# Fitting a helical minibinder to a winged helix

The surface this binder covered ran from a patch of short helices across a loop to a pair of strands, mixing nonpolar side chains with charged ones. It belonged to a winged helix-turn-helix transcriptional regulator from Actinomycetes.

Target sequence: MSNQSNEVVVDCARTFAIDHNLTAAQAPQLAAAFKALGDPVRLRLVAMIAANAGDAVCVCDLSEPFELSASTMSHHLKVLREAGLVSHERRGTWVYYRLNDETFTSLSQVLLLRQAVQ

Starting binder, 78 residues: NLRRHLRQHRRDMRVLREAIENVREQRERFQNAQEEGEPEEEIEEARDDFYQAIQILAAYIRRAIRHLRNAIISLLNQ

Backbone model:
Amino acid sequence: MSNQSNEVVVDCARTFAIDHNLTAAQAPQLAAAFKALGDPVRLRLVAMIAANAGDAVCVCDLSEPFELSASTMSHHLKVLREAGLVSHERRGTWVYYRLNDETFTSLSQVLLLRQAVQ
Amino acid sequence: NLRRHLRQHRRDMRVLREAIENVREQRERFQNAQEEGEPEEEIEEARDDFYQAIQILAAYIRRAIRHLRNAIISLLNQ
């Protein structure tokens, strides 16, 4: 259970004010993303996808570790898609999932304390 | 032991039966979306849901086969 890619904070934030300040228009979208992550199954799904470092993960590999009904698994994946946390694509008859990096960058920026601009 | 393996098999079969029914449901939704002339976005979403249902079923079949293989290996290696 060690997803260690949380070093995203280190270099980018200390040299500038973050240009993506939270606005009234952005708050609903980011709140929905946080709400979608507030579930143990969905958090695990995101972690599994993130472990592939930008590669897409087949839905078959995502679903196999869970002893959930197929309809429940599909629901969790849909919640993640609608929250903008992941996207999917078909390659033939195969369905693959990947992180939406833009959304996770925005979430990280909201959680960061700002550093002084040099 | 054999009882533990039989319980796992029953769980696997229950999940597989639901996954098969889910594939049937998503196939019907996709076919209906096409026949009713729904917007292309809705048809595409239904098609993706159908293929996803098939992939989940495939994963659950592979898992059930793996569980059976492991049970056989375990019993033979005692």

Every structure and binding outcome here was computed, not measured. Each trial changed the baseline, meaning the best design up to that point.

## Trial 1

The first change was Q to I at position 52, in the binder's second helix. The glutamine had touched target V59 and Y97 and hydrogen-bonded to S74 and Y97. With isoleucine introduced, predicted affinity rose, and this became the baseline. I52 rested against target V59 and V95, suggesting that this spot favored nonpolar contact.

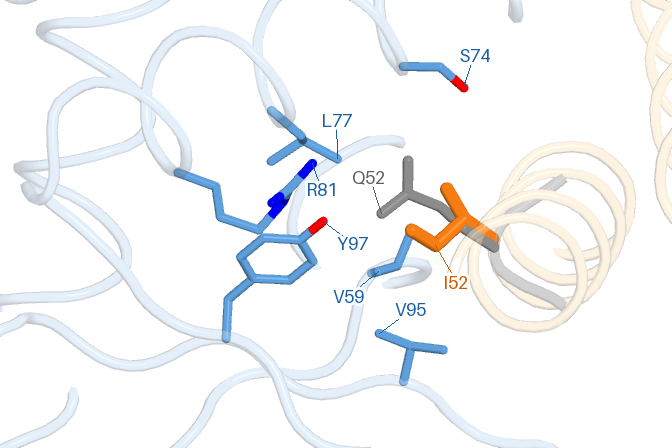
Q (gray) to I (orange) at position 52, with target V59, S74, V95 and Y97 in blue. These views use one predicted model apiece and draw its polar contacts as dashes; only those that persist from model to model count as bonds in the text.

## Trial 2

A to Q at position 59 replaced a second-helix alanine lying against target C60 and E64. Once glutamine was in, the design became a weaker predicted binder and was dropped. Q59 kept those neighbors, but binder R62 lost salt bridges to target D61 and E64, a possible cause.

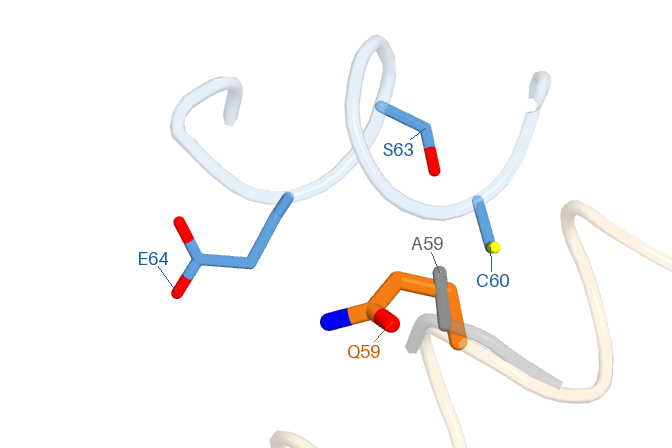
A to Q at position 59, beside target C60, S63 and E64.

## Trial 3

This trial combined L to I at position 16, N to F at 22, A to Q at 59 and I to V at 72. Binder N22, in the first helix, had touched target A70 and S71, and A59 had met C60 and E64; the others had no steady contact. In the prediction, the set seemed to help binding, and all of it entered the baseline.

F22 extended its reach to target S74, while I16 and V72 stayed off the interface. Since Q59 alone had hurt, the broad aromatic ring was a plausible contributor, but it was never tested separately.

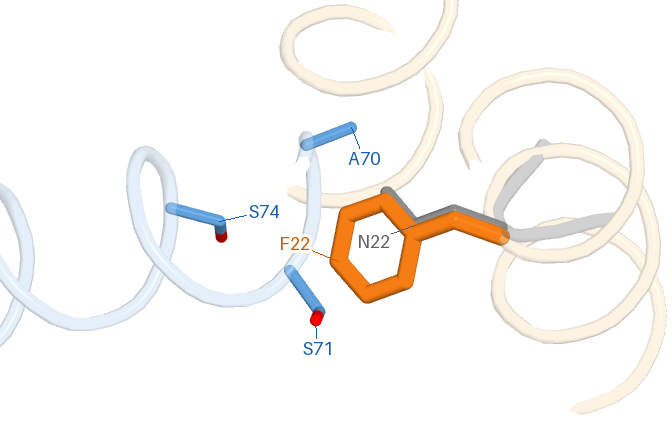
N to F at position 22, near target A70, S71 and S74.

## Trial 4

The changes were A to G at position 19, F to W at 22, I to E at 56 and Q to E at 59. Binder A19, F22 and I56 had clustered around target A70, with I56 also meeting V59 and S63; Q59 had touched C60 and E64. With these introduced, predicted affinity fell sharply, and the baseline stood. No reliable bound arrangement emerged. Burying a charge at 56 may have contributed.

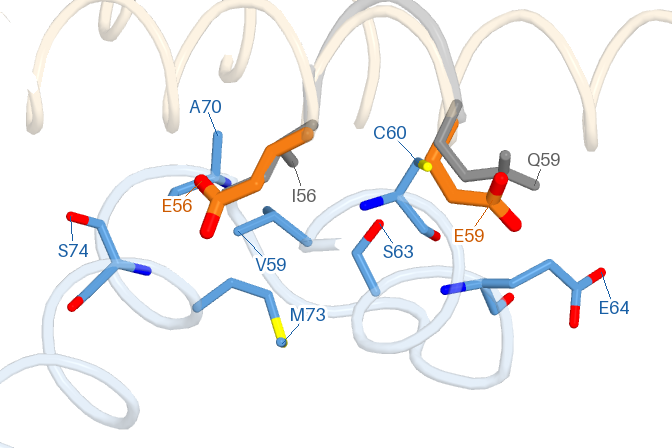
I to E at position 56 and Q to E at 59, overlaid on the earlier pose near target V59, E64 and A70.

## Trial 5

R to G at position 63 replaced a second-helix arginine that hydrogen-bonded to the backbone of target E64 and F66. The design became a much weaker predicted binder and was discarded. Glycine made no steady contact, and binder Y60 slipped off target S63. Arginine probably anchored this end of the interface, and glycine may also have loosened the helix.

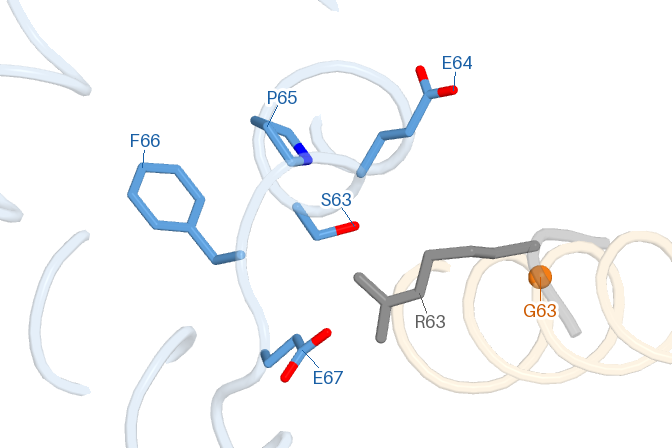
R to G at position 63, beside target E64 and F66.

## Trial 6

E to A at position 18 came with Y to H at 51. Binder E18 had grazed target S69, and Y51 had leaned on R90 and T93. As modelled, the pair seemed to hurt binding badly and was dropped. A18 had no steady partner, and the smaller H51 ring kept only target T93. Either loss could have mattered.

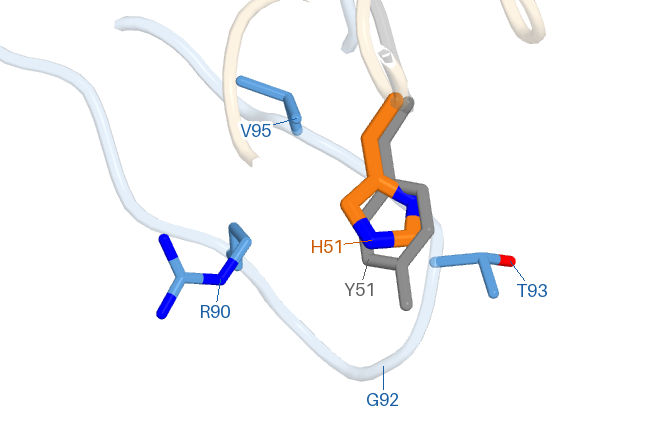
Y to H at position 51, near target R90 and T93.

## Trial 7

The changes were Q to A at position 8, V to A at 15, Y to K at 51 and Y to F at 60. Binder Q8 had hydrogen-bonded to target E67, V15 had brushed that loop, and Y51 had touched R90 and T93. Binder Y60 had met target S63 and hydrogen-bonded to the L68 backbone. With these introduced, computed affinity fell steeply, and the baseline stayed.

Neither alanine held a contact, and K51 put positive charge beside target R90. F60 touched target S69 and A70 but lacked the hydroxyl for a backbone bond. The damage may have been shared.

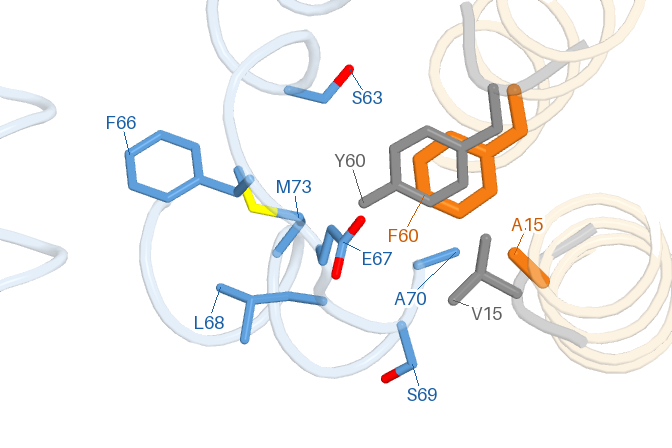
Y to F at position 60 and V to A at 15, around target E67, L68 and S69.

## Trial 8

I to V at position 56 accompanied R to D at 62. Binder I56 had sat against target V59, S63 and A70, while R62 had skimmed C60. The result was a weaker predicted binder, and it was not kept. D62 had no steady contact, and the shorter V56 no longer reached target V59, perhaps leaving a gap.

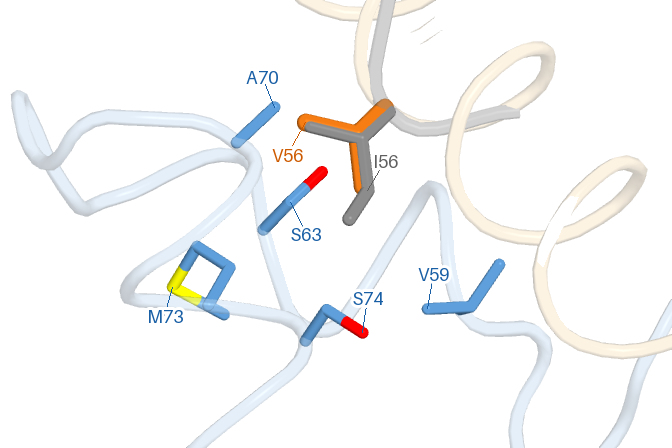
I to V at position 56, among target V59, S63 and A70.

## Trial 9

V to L at position 15 lengthened a first-helix residue in faint contact with target E67 and L68. It seemed not to matter for predicted binding, so the baseline kept valine. Leucine settled against target E67, but binder Q8 lost its hydrogen bond there; gains and losses may have cancelled.

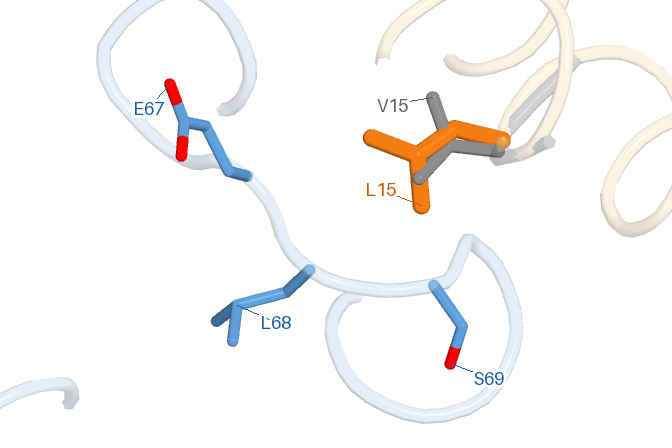
V to L at position 15, beside target E67, L68 and S69.

## Trial 10

Y to K at position 60 replaced the tyrosine contacting target S63 and the L68 backbone. With lysine introduced, predicted affinity fell, and tyrosine stayed. K60 preserved the backbone hydrogen bond but lost target S63, while binder Q8 and R11 let go of target E67. The bond alone apparently could not substitute for the ring.

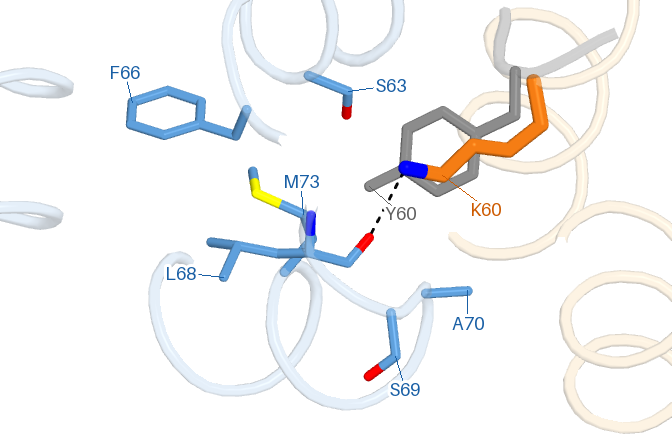
Y to K at position 60, near target S63 and L68.

## Trial 11

Y to T at position 60 replaced the same loop-binding tyrosine. Once threonine was in, the design became a far weaker predicted binder and was set aside. T60 made no steady contact, and the links to target E67 vanished again. Unlike lysine, threonine was probably too short to reach the backbone.

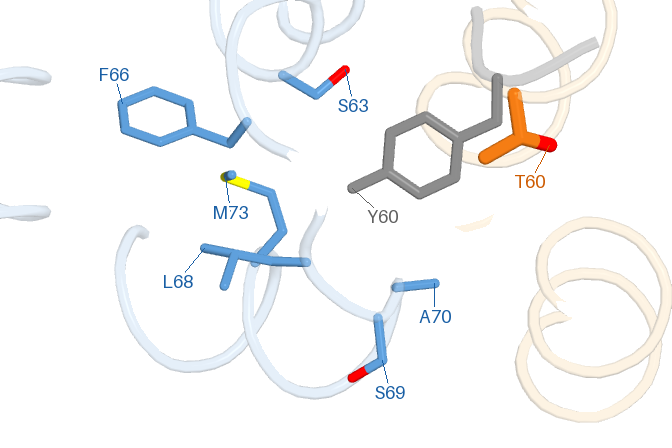
Y to T at position 60, with target S63, L68 and A70.

## Trial 12

The changes were E to D at position 45, D to M at 48, Q to H at 59 and R to D at 63. In that order, the old residues had engaged target R81; H88 and R90; C60 and E64; and the E64 and F66 backbone. The set seemed to hurt modelled binding severely and was rejected.

D45 formed salt bridges with target K78 and R81, M48 lay along the strands without the R90 salt bridge, and H59 touched S63 and E64. Binder D63 lost the backbone bonds, echoing trial 5, though its share of the blame was unknown.

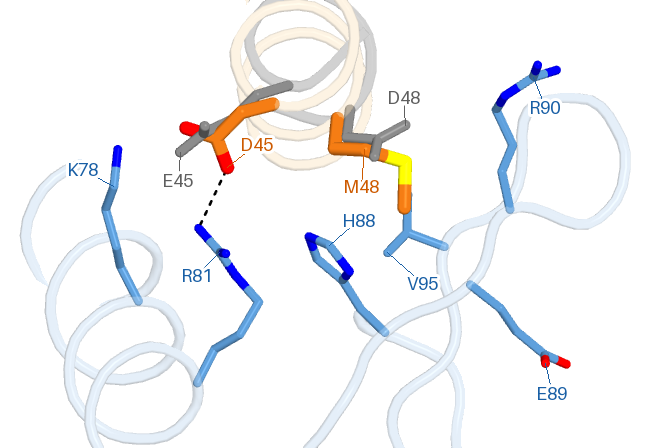
D to M at position 48 and E to D at 45, near target K78, R81, H88 and R90.

## Trial 13

Q to R at position 8 came with Q to F at 55. Binder Q8 had bonded to target E67. Q55, in the second helix, had touched target V59, W94 and V95 and hydrogen-bonded to the T93 and V95 backbone. With both changes, predicted affinity fell sharply, and neither was kept. R8 gained a salt bridge to target E67. F55 still touched the strand but could not hydrogen-bond to it, a likely cost.

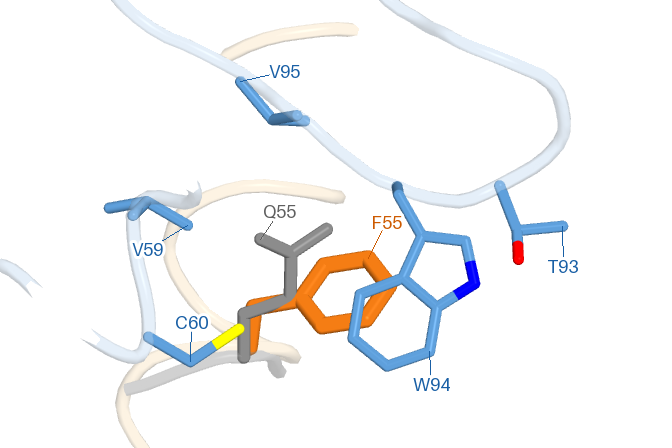
Q to F at position 55, beside target T93, W94 and V95.

## Trial 14

R to A at position 4 came with Q to N at 55. Binder R4 had no steady contact, while Q55 held the target's T93 and V95 backbone. The design became a tighter predicted binder and the new baseline. N55 kept those hydrogen bonds and nestled against target V59, C60 and W94. The shorter amide may have fitted better, although an indirect effect of A4 could not be excluded.

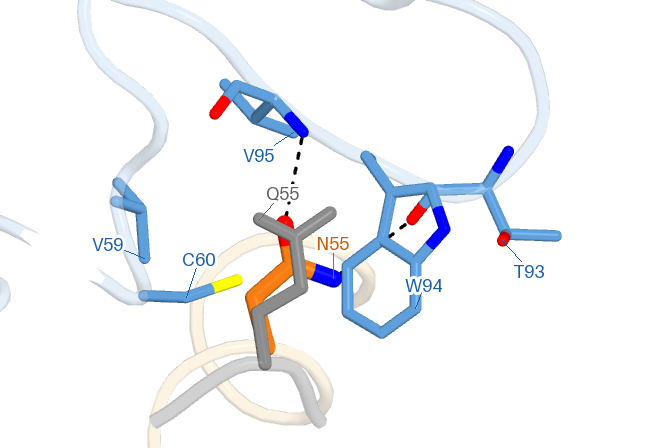
Q to N at position 55, with target C60, T93, W94 and V95.

## Trial 15

N to W at position 55 replaced that backbone-bonded asparagine. This seemed to hurt predicted binding greatly, so asparagine remained. W55 kept the bond to target T93 but lost the one to V95, and binder I52 came away from target V59. The bulky ring probably crowded the site.

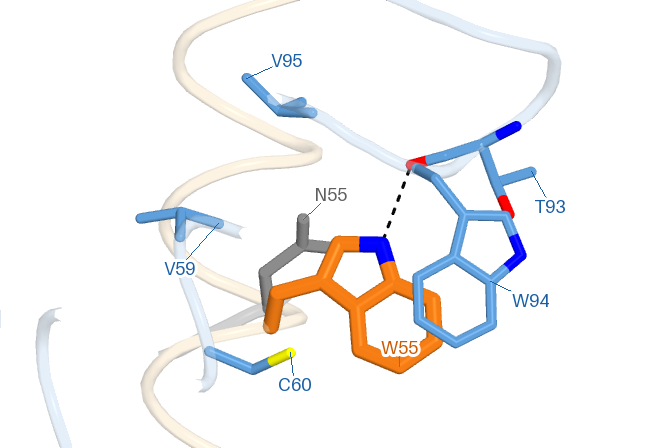
N to W at position 55, among target V59, T93, W94 and V95.

## Trial 16

The changes were F to Y at position 22, D to N at 48, N to V at 55 and Y to N at 60. Binder F22 had covered target A70, S71 and S74, D48 had engaged H88 and R90, and the other two had bonded to target backbone. With these introduced, computed affinity fell steeply, leaving the baseline in place. The binder could not be placed reliably, so no contacts explained the result.

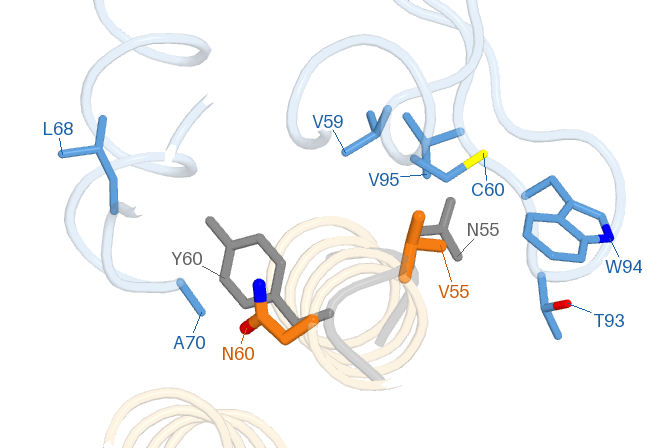
N to V at position 55 and Y to N at 60, with target L68, T93 and V95.

## Trial 17

I to V at position 52 trimmed the side chain lying against target V59 and V95. The design became neither a tighter nor a weaker predicted binder, and isoleucine stayed. Valine touched the same residues, suggesting that either branched nonpolar side chain sufficed.

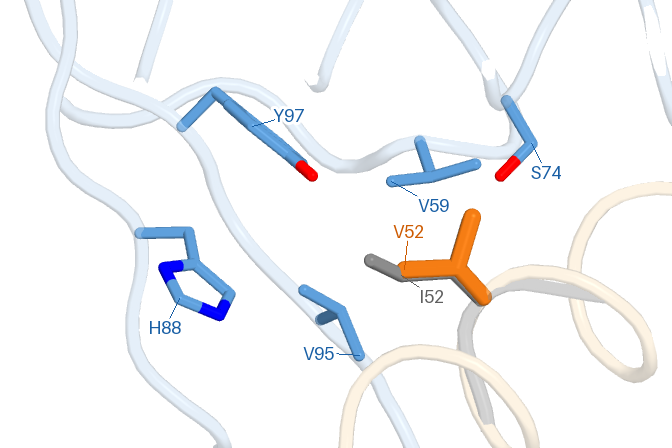
I to V at position 52, near target V59 and V95.

## Trial 18

R to M at position 62 accompanied R to V at 63. Binder R62 had grazed target C60 and W94, while R63 bonded to the E64 and F66 backbone. The pair seemed to hurt predicted binding badly and was dropped. M62 had no steady contact, and V63 only brushed target E64. Losing the backbone bonds was again a plausible cause.

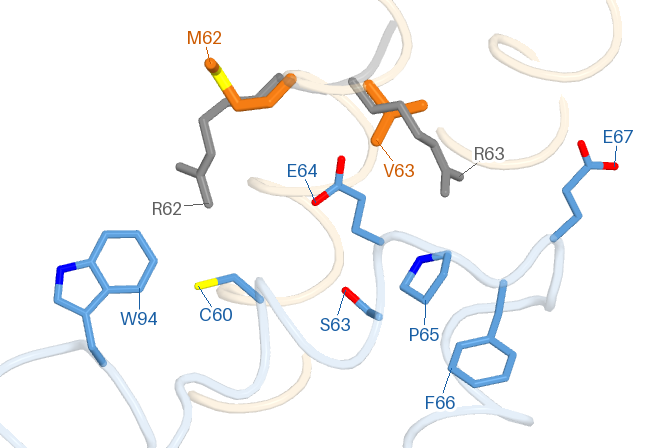
R to V at position 63 and R to M at 62, near target C60, E64 and F66.

## What this target wants

The best design came from trial 14 and carried the changes of trials 1, 3 and 14. It was predicted to bind far better than the start.

Final sequence: NLRAHLRQHRRDMRVIREAIEFVREQRERFQNAQEEGEPEEEIEEARDDFYIAINILAQYIRRAIRHLRNAVISLLNQ

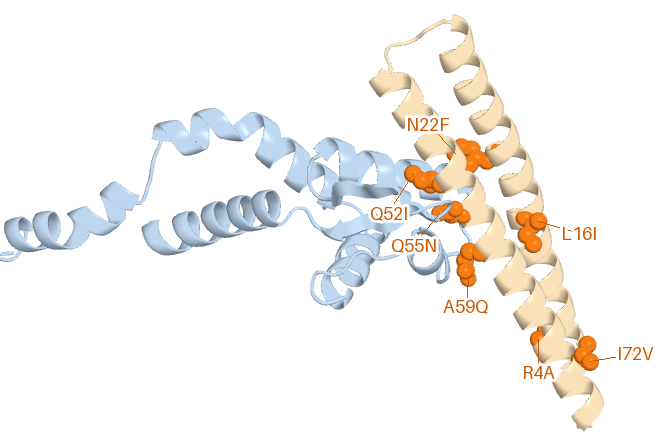
The final complex, with the target pale blue, the binder pale orange and side chains changed from the start as orange spheres.

The predictions favored binder side chains that hydrogen-bonded to the target's backbone: an amide at 55 for T93 and V95, tyrosine at 60 for L68, and arginine at 63 for E64 and F66. They also favored isoleucine or valine at 52, against target V59 and V95. Less directly, combined changes supported isoleucine at 56, aromatic rings like the binder's F22 and Y51, and aspartate at 48 facing target R90.

The predictions argued against bulky rings at 55 and against side chains at 60 or 63 too short to reach the backbone. More tentatively, they disfavored a charge at 56 and a lysine beside target R90.